Researcher: The target is a nucleotidyltransferase from Cyanobacteriota: MLRDIESLIDIERASARILRFSRDIEQTELVTNDEKLAAILYQITIIGEATKRLSMEFRQQHPEIPWRSLAGMRDIIVHEYDQVDLDIVWDVIKYEIPQLLRQIEPLLMDSNPNESH

The starting minibinder is: QTIEDVLAELQAALDEVVKKSPWALYVKVQRDGEDTYTFIVRAKSPKSGRSHTATETVTVPVDDEDDDDDIDILFSLLWIATRAMIRRLKALN

Modeller: All structures and binding outcomes here are computed predictions, not laboratory measurements.

Researcher: The binder's Glu16, in helix 1, has no steady contact with the target. Will the target be bound less tightly after Glu16Ile?

Modeller: No, more tightly, by prediction, so the mutation is kept. Ile16 rests against target Glu64, and probably suits that loop by offering a nonpolar surface in place of a like charge.

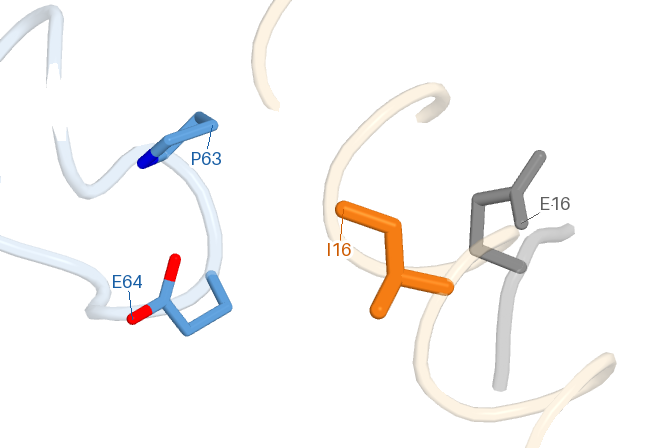
Glu16Ile beside target Pro63 and Glu64, with the old side chain gray, the new one orange and target residues blue. The close-ups each come from a single predicted structure, whose polar contacts are dashed; the text follows the consensus of the predictions, so the two can differ.

Researcher: In binder helix 2, Asp72 forms a salt bridge with target Arg68 and touches target Ala71, while Phe75 lies against target Arg68 and Ser69. What would you expect from Asp72Gly with Phe75Val?

Modeller: Far weaker predicted binding, so both are dropped. The binder cannot be placed reliably. Lost charge, lost packing or glycine's tendency to loosen helices could each contribute.

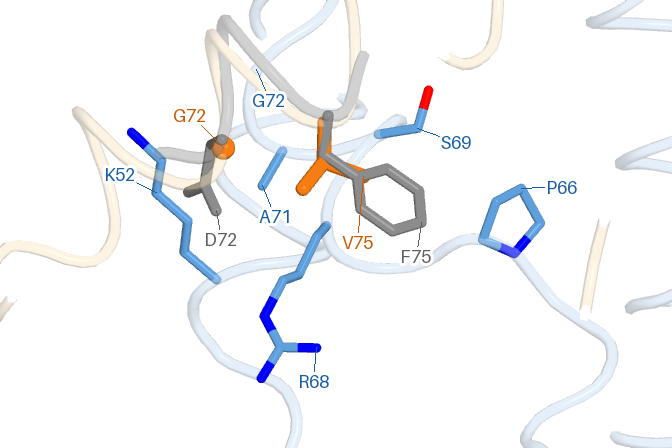
Asp72Gly and Phe75Val with target Lys52, Arg68, Ser69 and Ala71.

Researcher: Binder Trp79, in helix 2, covers target Pro66 and Ser69 and hydrogen-bonds to target Glu96. Relative to the running best, is Trp79Ile tighter or looser?

Modeller: Much looser in the prediction, so tryptophan stays. No dependable bound arrangement emerges, perhaps because isoleucine cannot replace a broad aromatic face.

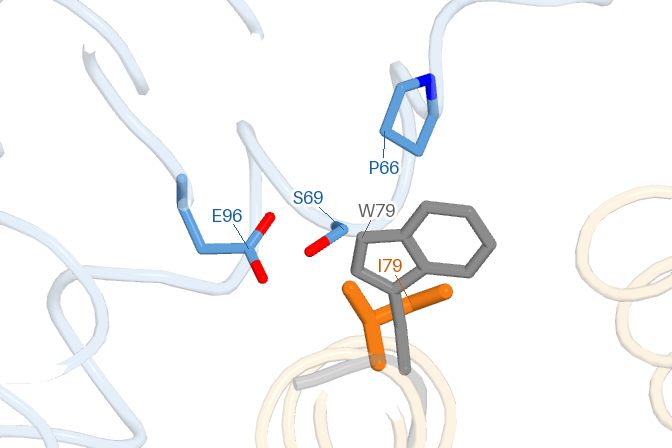
Trp79Ile, laid onto the earlier design's pose, with target Pro66, Ser69 and Glu96.

Researcher: Binder Glu9, in helix 1, pairs with target Arg68. Binder Arg87, in helix 2, pairs with target Asp91 and touches target Tyr95. Should I worry about Glu9Arg with Arg87Ala?

Modeller: Yes, binding is predicted to worsen sharply, and neither is kept. The binder's placement becomes uncertain. One mutation may create repulsion and the other remove a salt bridge, but their effects cannot be separated.

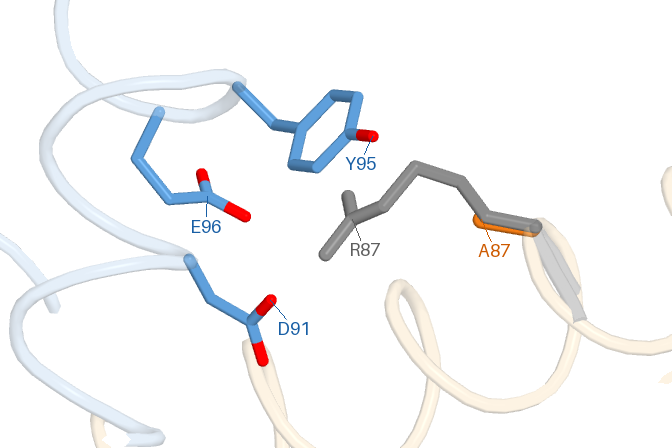
Arg87Ala, laid onto the earlier design's pose, with target Asp91, Tyr95 and Glu96.

Researcher: Binder Ile73, in helix 2, sits against target Asp75 and Ile76. Is the design a worse binder after Ile73Arg?

Modeller: No, it is predicted to bind far better and becomes the running best. Arg73 keeps both contacts and reaches target His79, while binder Asp72 gains a salt bridge to target Lys52. A long, positive side chain seems to suit this partly acidic patch.

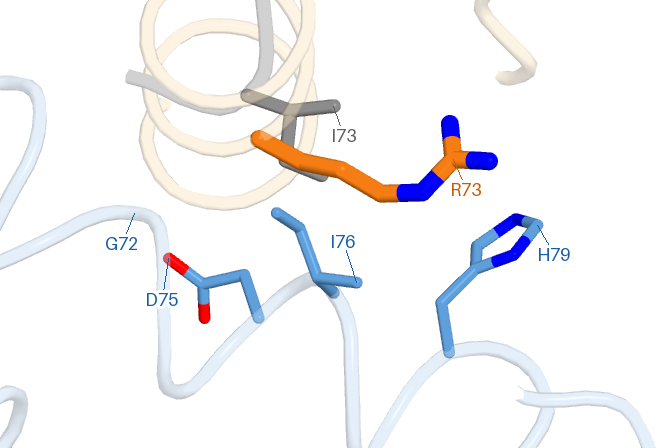
Ile73Arg with target Gly72, Asp75, Ile76 and His79.

Researcher: Binder Phe75 leans on target Arg68 and Ser69. Will the target be held less tightly after Phe75Glu?

Modeller: Yes, modelled binding weakens, so phenylalanine remains. Glu75 forms a salt bridge with target Arg68 but leaves target Ser69, which also loses a hydrogen bond from binder Ser76. The new charge pair apparently cannot repay those losses.

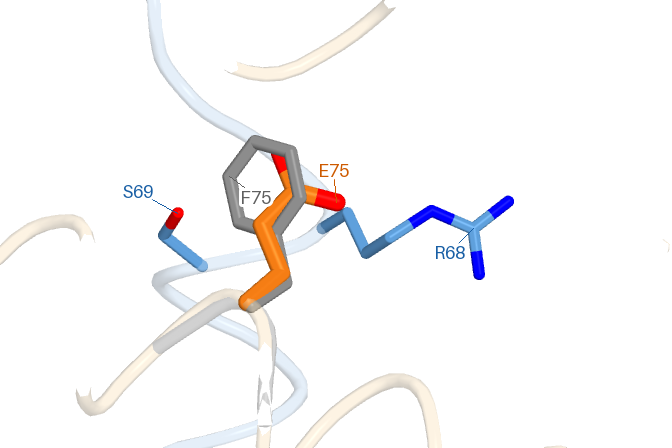
Phe75Glu with target Arg68 and Ser69.

Researcher: Binder Arg83, in helix 2, has a salt bridge to target Glu96 and a hydrogen bond to target Gln99. What should Arg83Ser do to binding, if anything?

Modeller: Probably nothing: predicted binding is about the same, and the running best stands. Ser83 only grazes target Glu96, suggesting that those polar links add little overall.

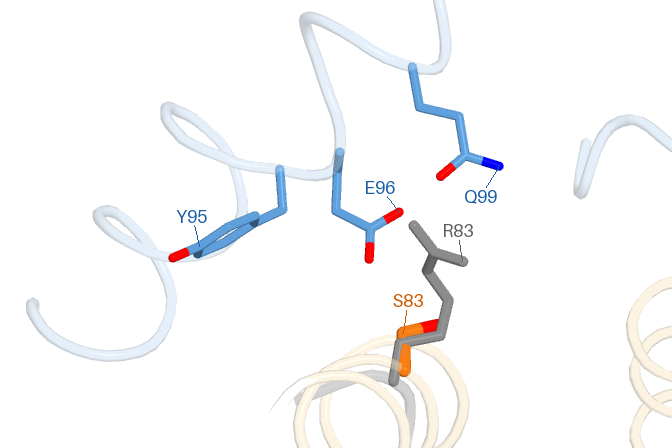
Arg83Ser with target Tyr95, Glu96 and Gln99.

Researcher: Binder Ile71, in helix 2, just brushes target Arg68, and binder Arg83 still holds target Glu96 and Gln99. Is Ile71Leu with Arg83Met tighter or looser than the running best?

Modeller: Tighter, as computed, and both carry forward. Leu71 hardly meets target Arg68, and Met83 only skims target Glu96. The contacts do not explain the gain, and neither mutation can be credited alone.

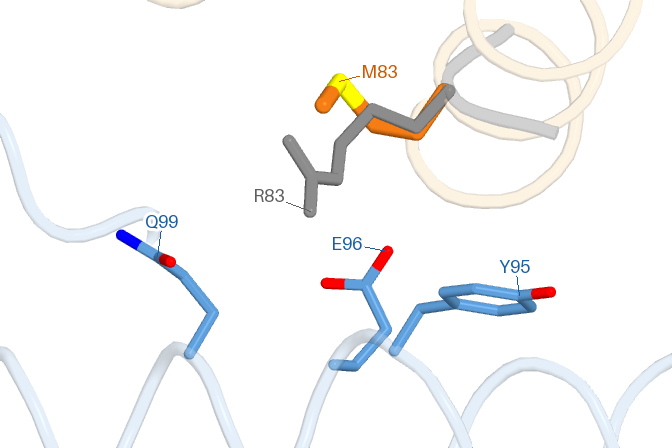
Arg83Met with target Tyr95, Glu96 and Gln99.

Researcher: Binder Arg87 pairs with target Asp91 and lies along target Tyr95. Should I worry about Arg87Leu?

Modeller: Yes, predicted binding falls steeply, so arginine stays. Leu87 still meets target Tyr95 but cannot pair with the aspartate. That salt bridge probably matters more than the nonpolar contacts gained elsewhere with target Ile88 and Val92.

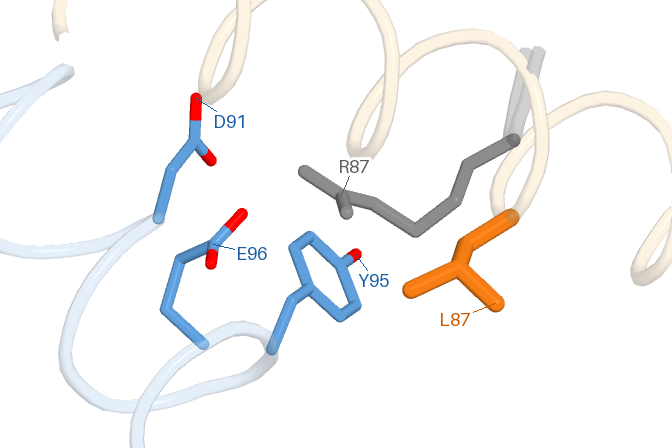
Arg87Leu with target Asp91, Tyr95 and Glu96.

Researcher: Binder Arg73 now touches target Asp75, Ile76 and His79, hydrogen-bonds to that histidine and forms a salt bridge with target Glu80. Does Arg73Lys make a worse binder?

Modeller: Yes, it is predicted to bind worse and is set aside. Lys73 keeps target Asp75 and Ile76 but loses target His79 and Glu80. Charge alone seems insufficient without arginine's reach and broad hydrogen-bonding tip.

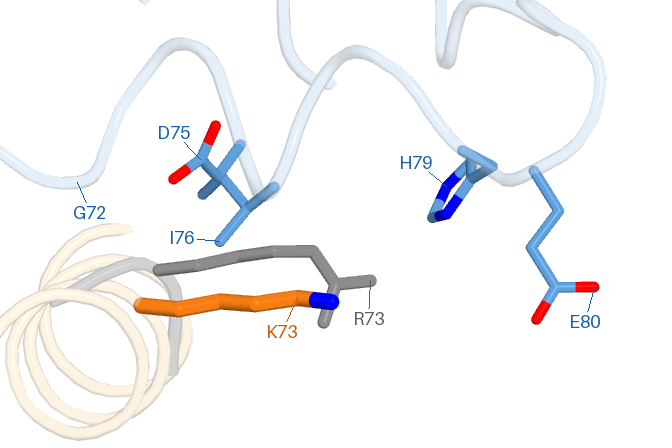
Arg73Lys with target Asp75, Ile76, His79 and Glu80.

Researcher: Binder Asp72 bridges target Lys52 and Arg68, while binder Arg73 reaches target His79 and Glu80. Will binding be less tight after Asp72Asn with Arg73Leu?

Modeller: Yes, far less tight in the prediction, so neither stays. Asn72 hydrogen-bonds to target Arg68, and Leu73 contacts target Asp75, Ile76 and His79. Both positions lose their salt bridges, a likely cause, though this round cannot divide the blame.

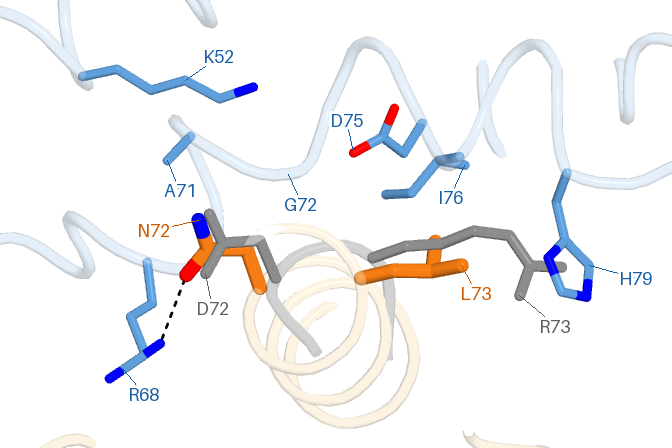
Asp72Asn and Arg73Leu with target Lys52, Arg68, Asp75, Ile76 and His79.

Researcher: Binder Trp79 still rests on target Pro66 and Ser69 and hydrogen-bonds to target Glu96. What would you expect Trp79Phe to do?

Modeller: Probably nothing to predicted binding, so the running best is unchanged. Phe79 keeps the packing without the hydrogen bond, and binder Arg87 gains a salt bridge to target Glu96. Given isoleucine's result, the aromatic ring appears to be what counts.

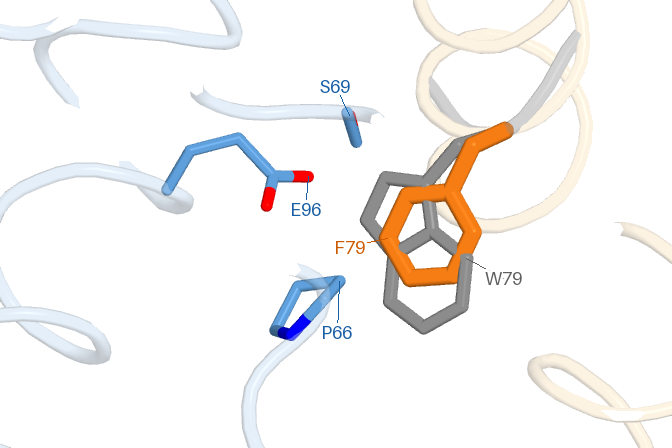
Trp79Phe with target Pro66, Ser69 and Glu96.

Researcher: Binder Leu71 makes only glancing contact with target Arg68. Is Leu71Val tighter or looser than the running best?

Modeller: Looser, as modelled, so leucine remains. Val71 makes the same faint contact, leaving the result unexplained by the interface. Leucine's greater preference for helices, compared with valine or isoleucine, might play a part.

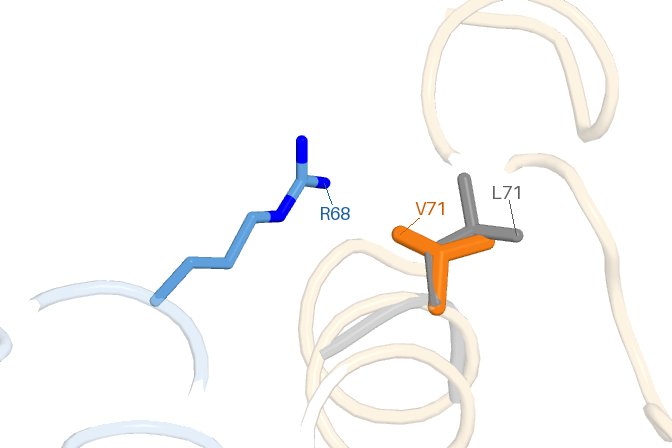
Leu71Val with target Arg68.

Researcher: Binder Gln1, at the chain's start, hydrogen-bonds to target Arg68. Binder Ser76, in helix 2, hydrogen-bonds to target Ser69 and nestles against target Gly72 and Ile76. Is Gln1Met with Ser76Phe cause for worry?

Modeller: Yes, binding is predicted to worsen, and both are dropped. Met1 touches target Arg68, and Phe76 extends to target Met73, Ile88 and Val92. Their lost hydrogen bonds may outweigh the added packing, though either mutation could be responsible.

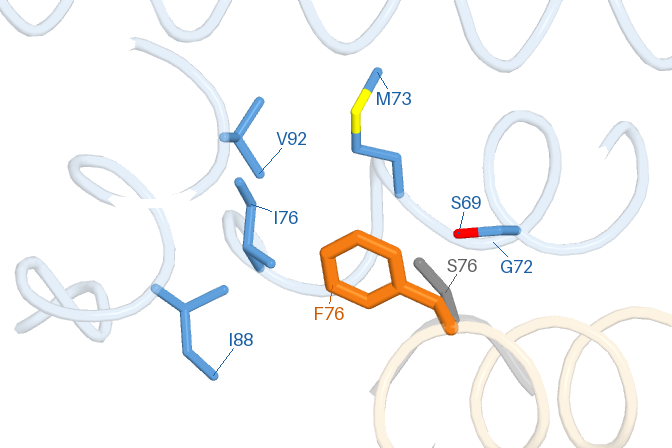
Ser76Phe with target Ser69, Gly72, Met73, Ile76, Ile88 and Val92.

Researcher: Binder Leu77, in helix 2, touches target Ile76, as does binder Arg73 on its way to target His79 and Glu80. Does Arg73Gln with Leu77Val make a worse binder?

Modeller: Yes, far worse by prediction, so neither is kept. Val77 still meets target Ile76, while Gln73 loses target His79 and Glu80. That echoes the lysine variant, but valine may also contribute.

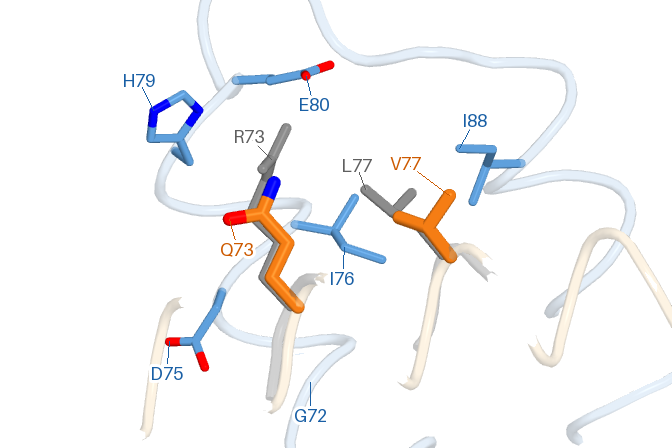
Arg73Gln and Leu77Val with target Asp75, Ile76, His79 and Glu80.

Researcher: Binder Glu9 pairs with target Arg68, and binder Arg73 with target Glu80. Will the target be bound less tightly after Glu9Met with Arg73Lys?

Modeller: Yes, predicted binding is much weaker, and the running best stands. No trustworthy placement emerges. Arg73Lys alone costs less, which suggests that losing the Glu9 salt bridge adds to the damage.

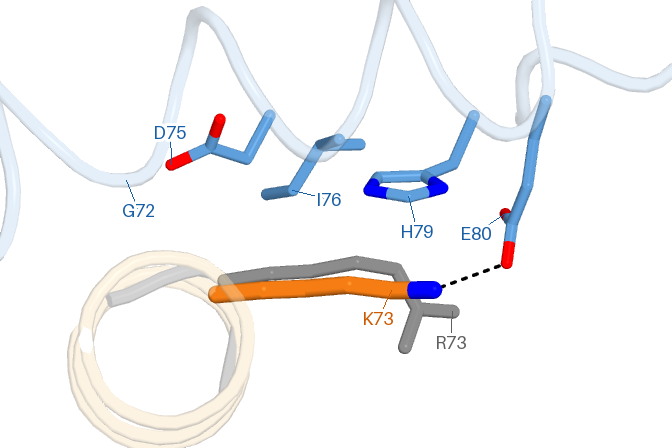
Arg73Lys with target Gly72, Asp75, Ile76, His79 and Glu80.

Researcher: Binder Asp35 lies in a loop with no lasting target contact. What should Asp35Asn do, if anything?

Modeller: Probably nothing, as computed binding is about level, so aspartate stays. Asn35 does not engage the target either, which likely makes its charge unimportant.

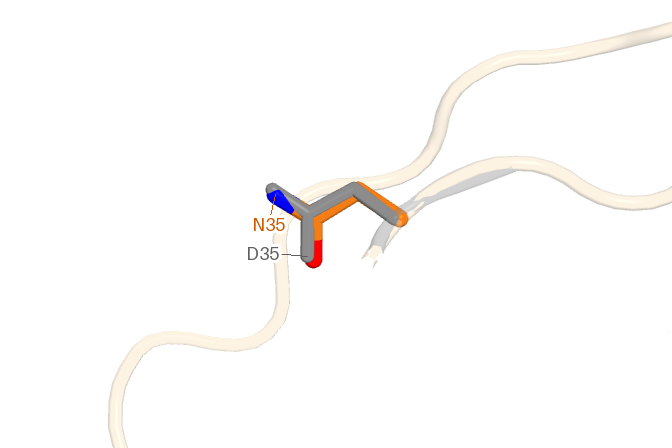
Asp35Asn, with no target residue close enough to be drawn.

Researcher: Binder Asp72 pairs with target Lys52 and Arg68 but sits near the like-charged target Asp75. Is Asp72Ala tighter or looser than the running best?

Modeller: Far looser in the prediction, so it is dropped. Ala72 only brushes target Arg68, Gly72 and Asp75. The salt bridges seem to outweigh any repulsion, consistent with the glycine and asparagine variants.

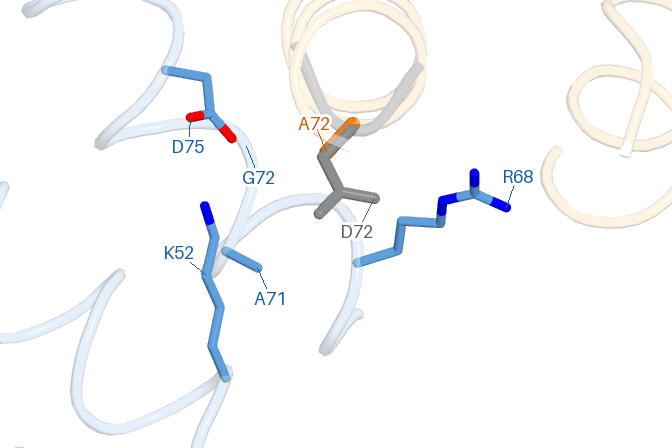
Asp72Ala with target Lys52, Arg68, Gly72 and Asp75.

Researcher: Which design ranks best overall?

Modeller: The one carrying Glu16Ile, Ile71Leu, Ile73Arg and Arg83Met, predicted to bind far better than the start: QTIEDVLAELQAALDIVVKKSPWALYVKVQRDGEDTYTFIVRAKSPKSGRSHTATETVTVPVDDEDDDDDLDRLFSLLWIATMAMIRRLKALN

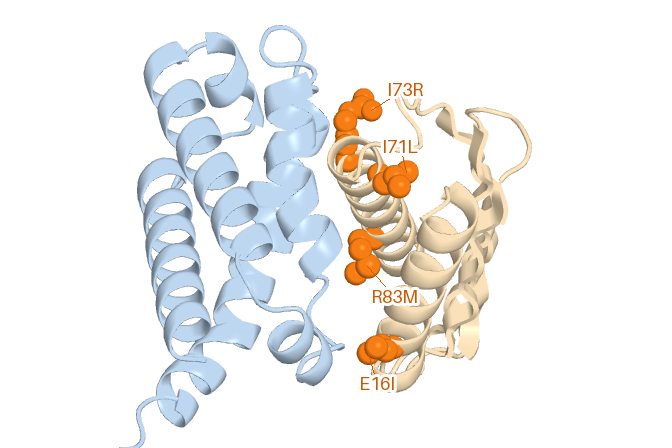
The final complex, with the target pale blue, the binder pale orange and side chains that differ from the start as orange spheres.

Researcher: What does this target want from a binder?

Modeller: The predictions favor an interface carried by helix 2, with well-placed charges: Asp72 for target Lys52 and Arg68, Arg73 for target His79 and Glu80, and Arg87 for target Asp91. Between them, they favor Phe75 against target Arg68 and Ser69, an aromatic ring at 79 over target Pro66, and possibly a small hydrogen-bonding residue at 76.

In helix 1, they favor Ile16 by target Glu64 and probably Glu9 opposite target Arg68. Binder position 71 prefers leucine to valine, while 35 and 83 tolerate the substitutions tried. They argue against neutralizing the key charges, putting lysine at 73, or replacing the aromatic rings with smaller, nonaromatic side chains, even to gain a salt bridge.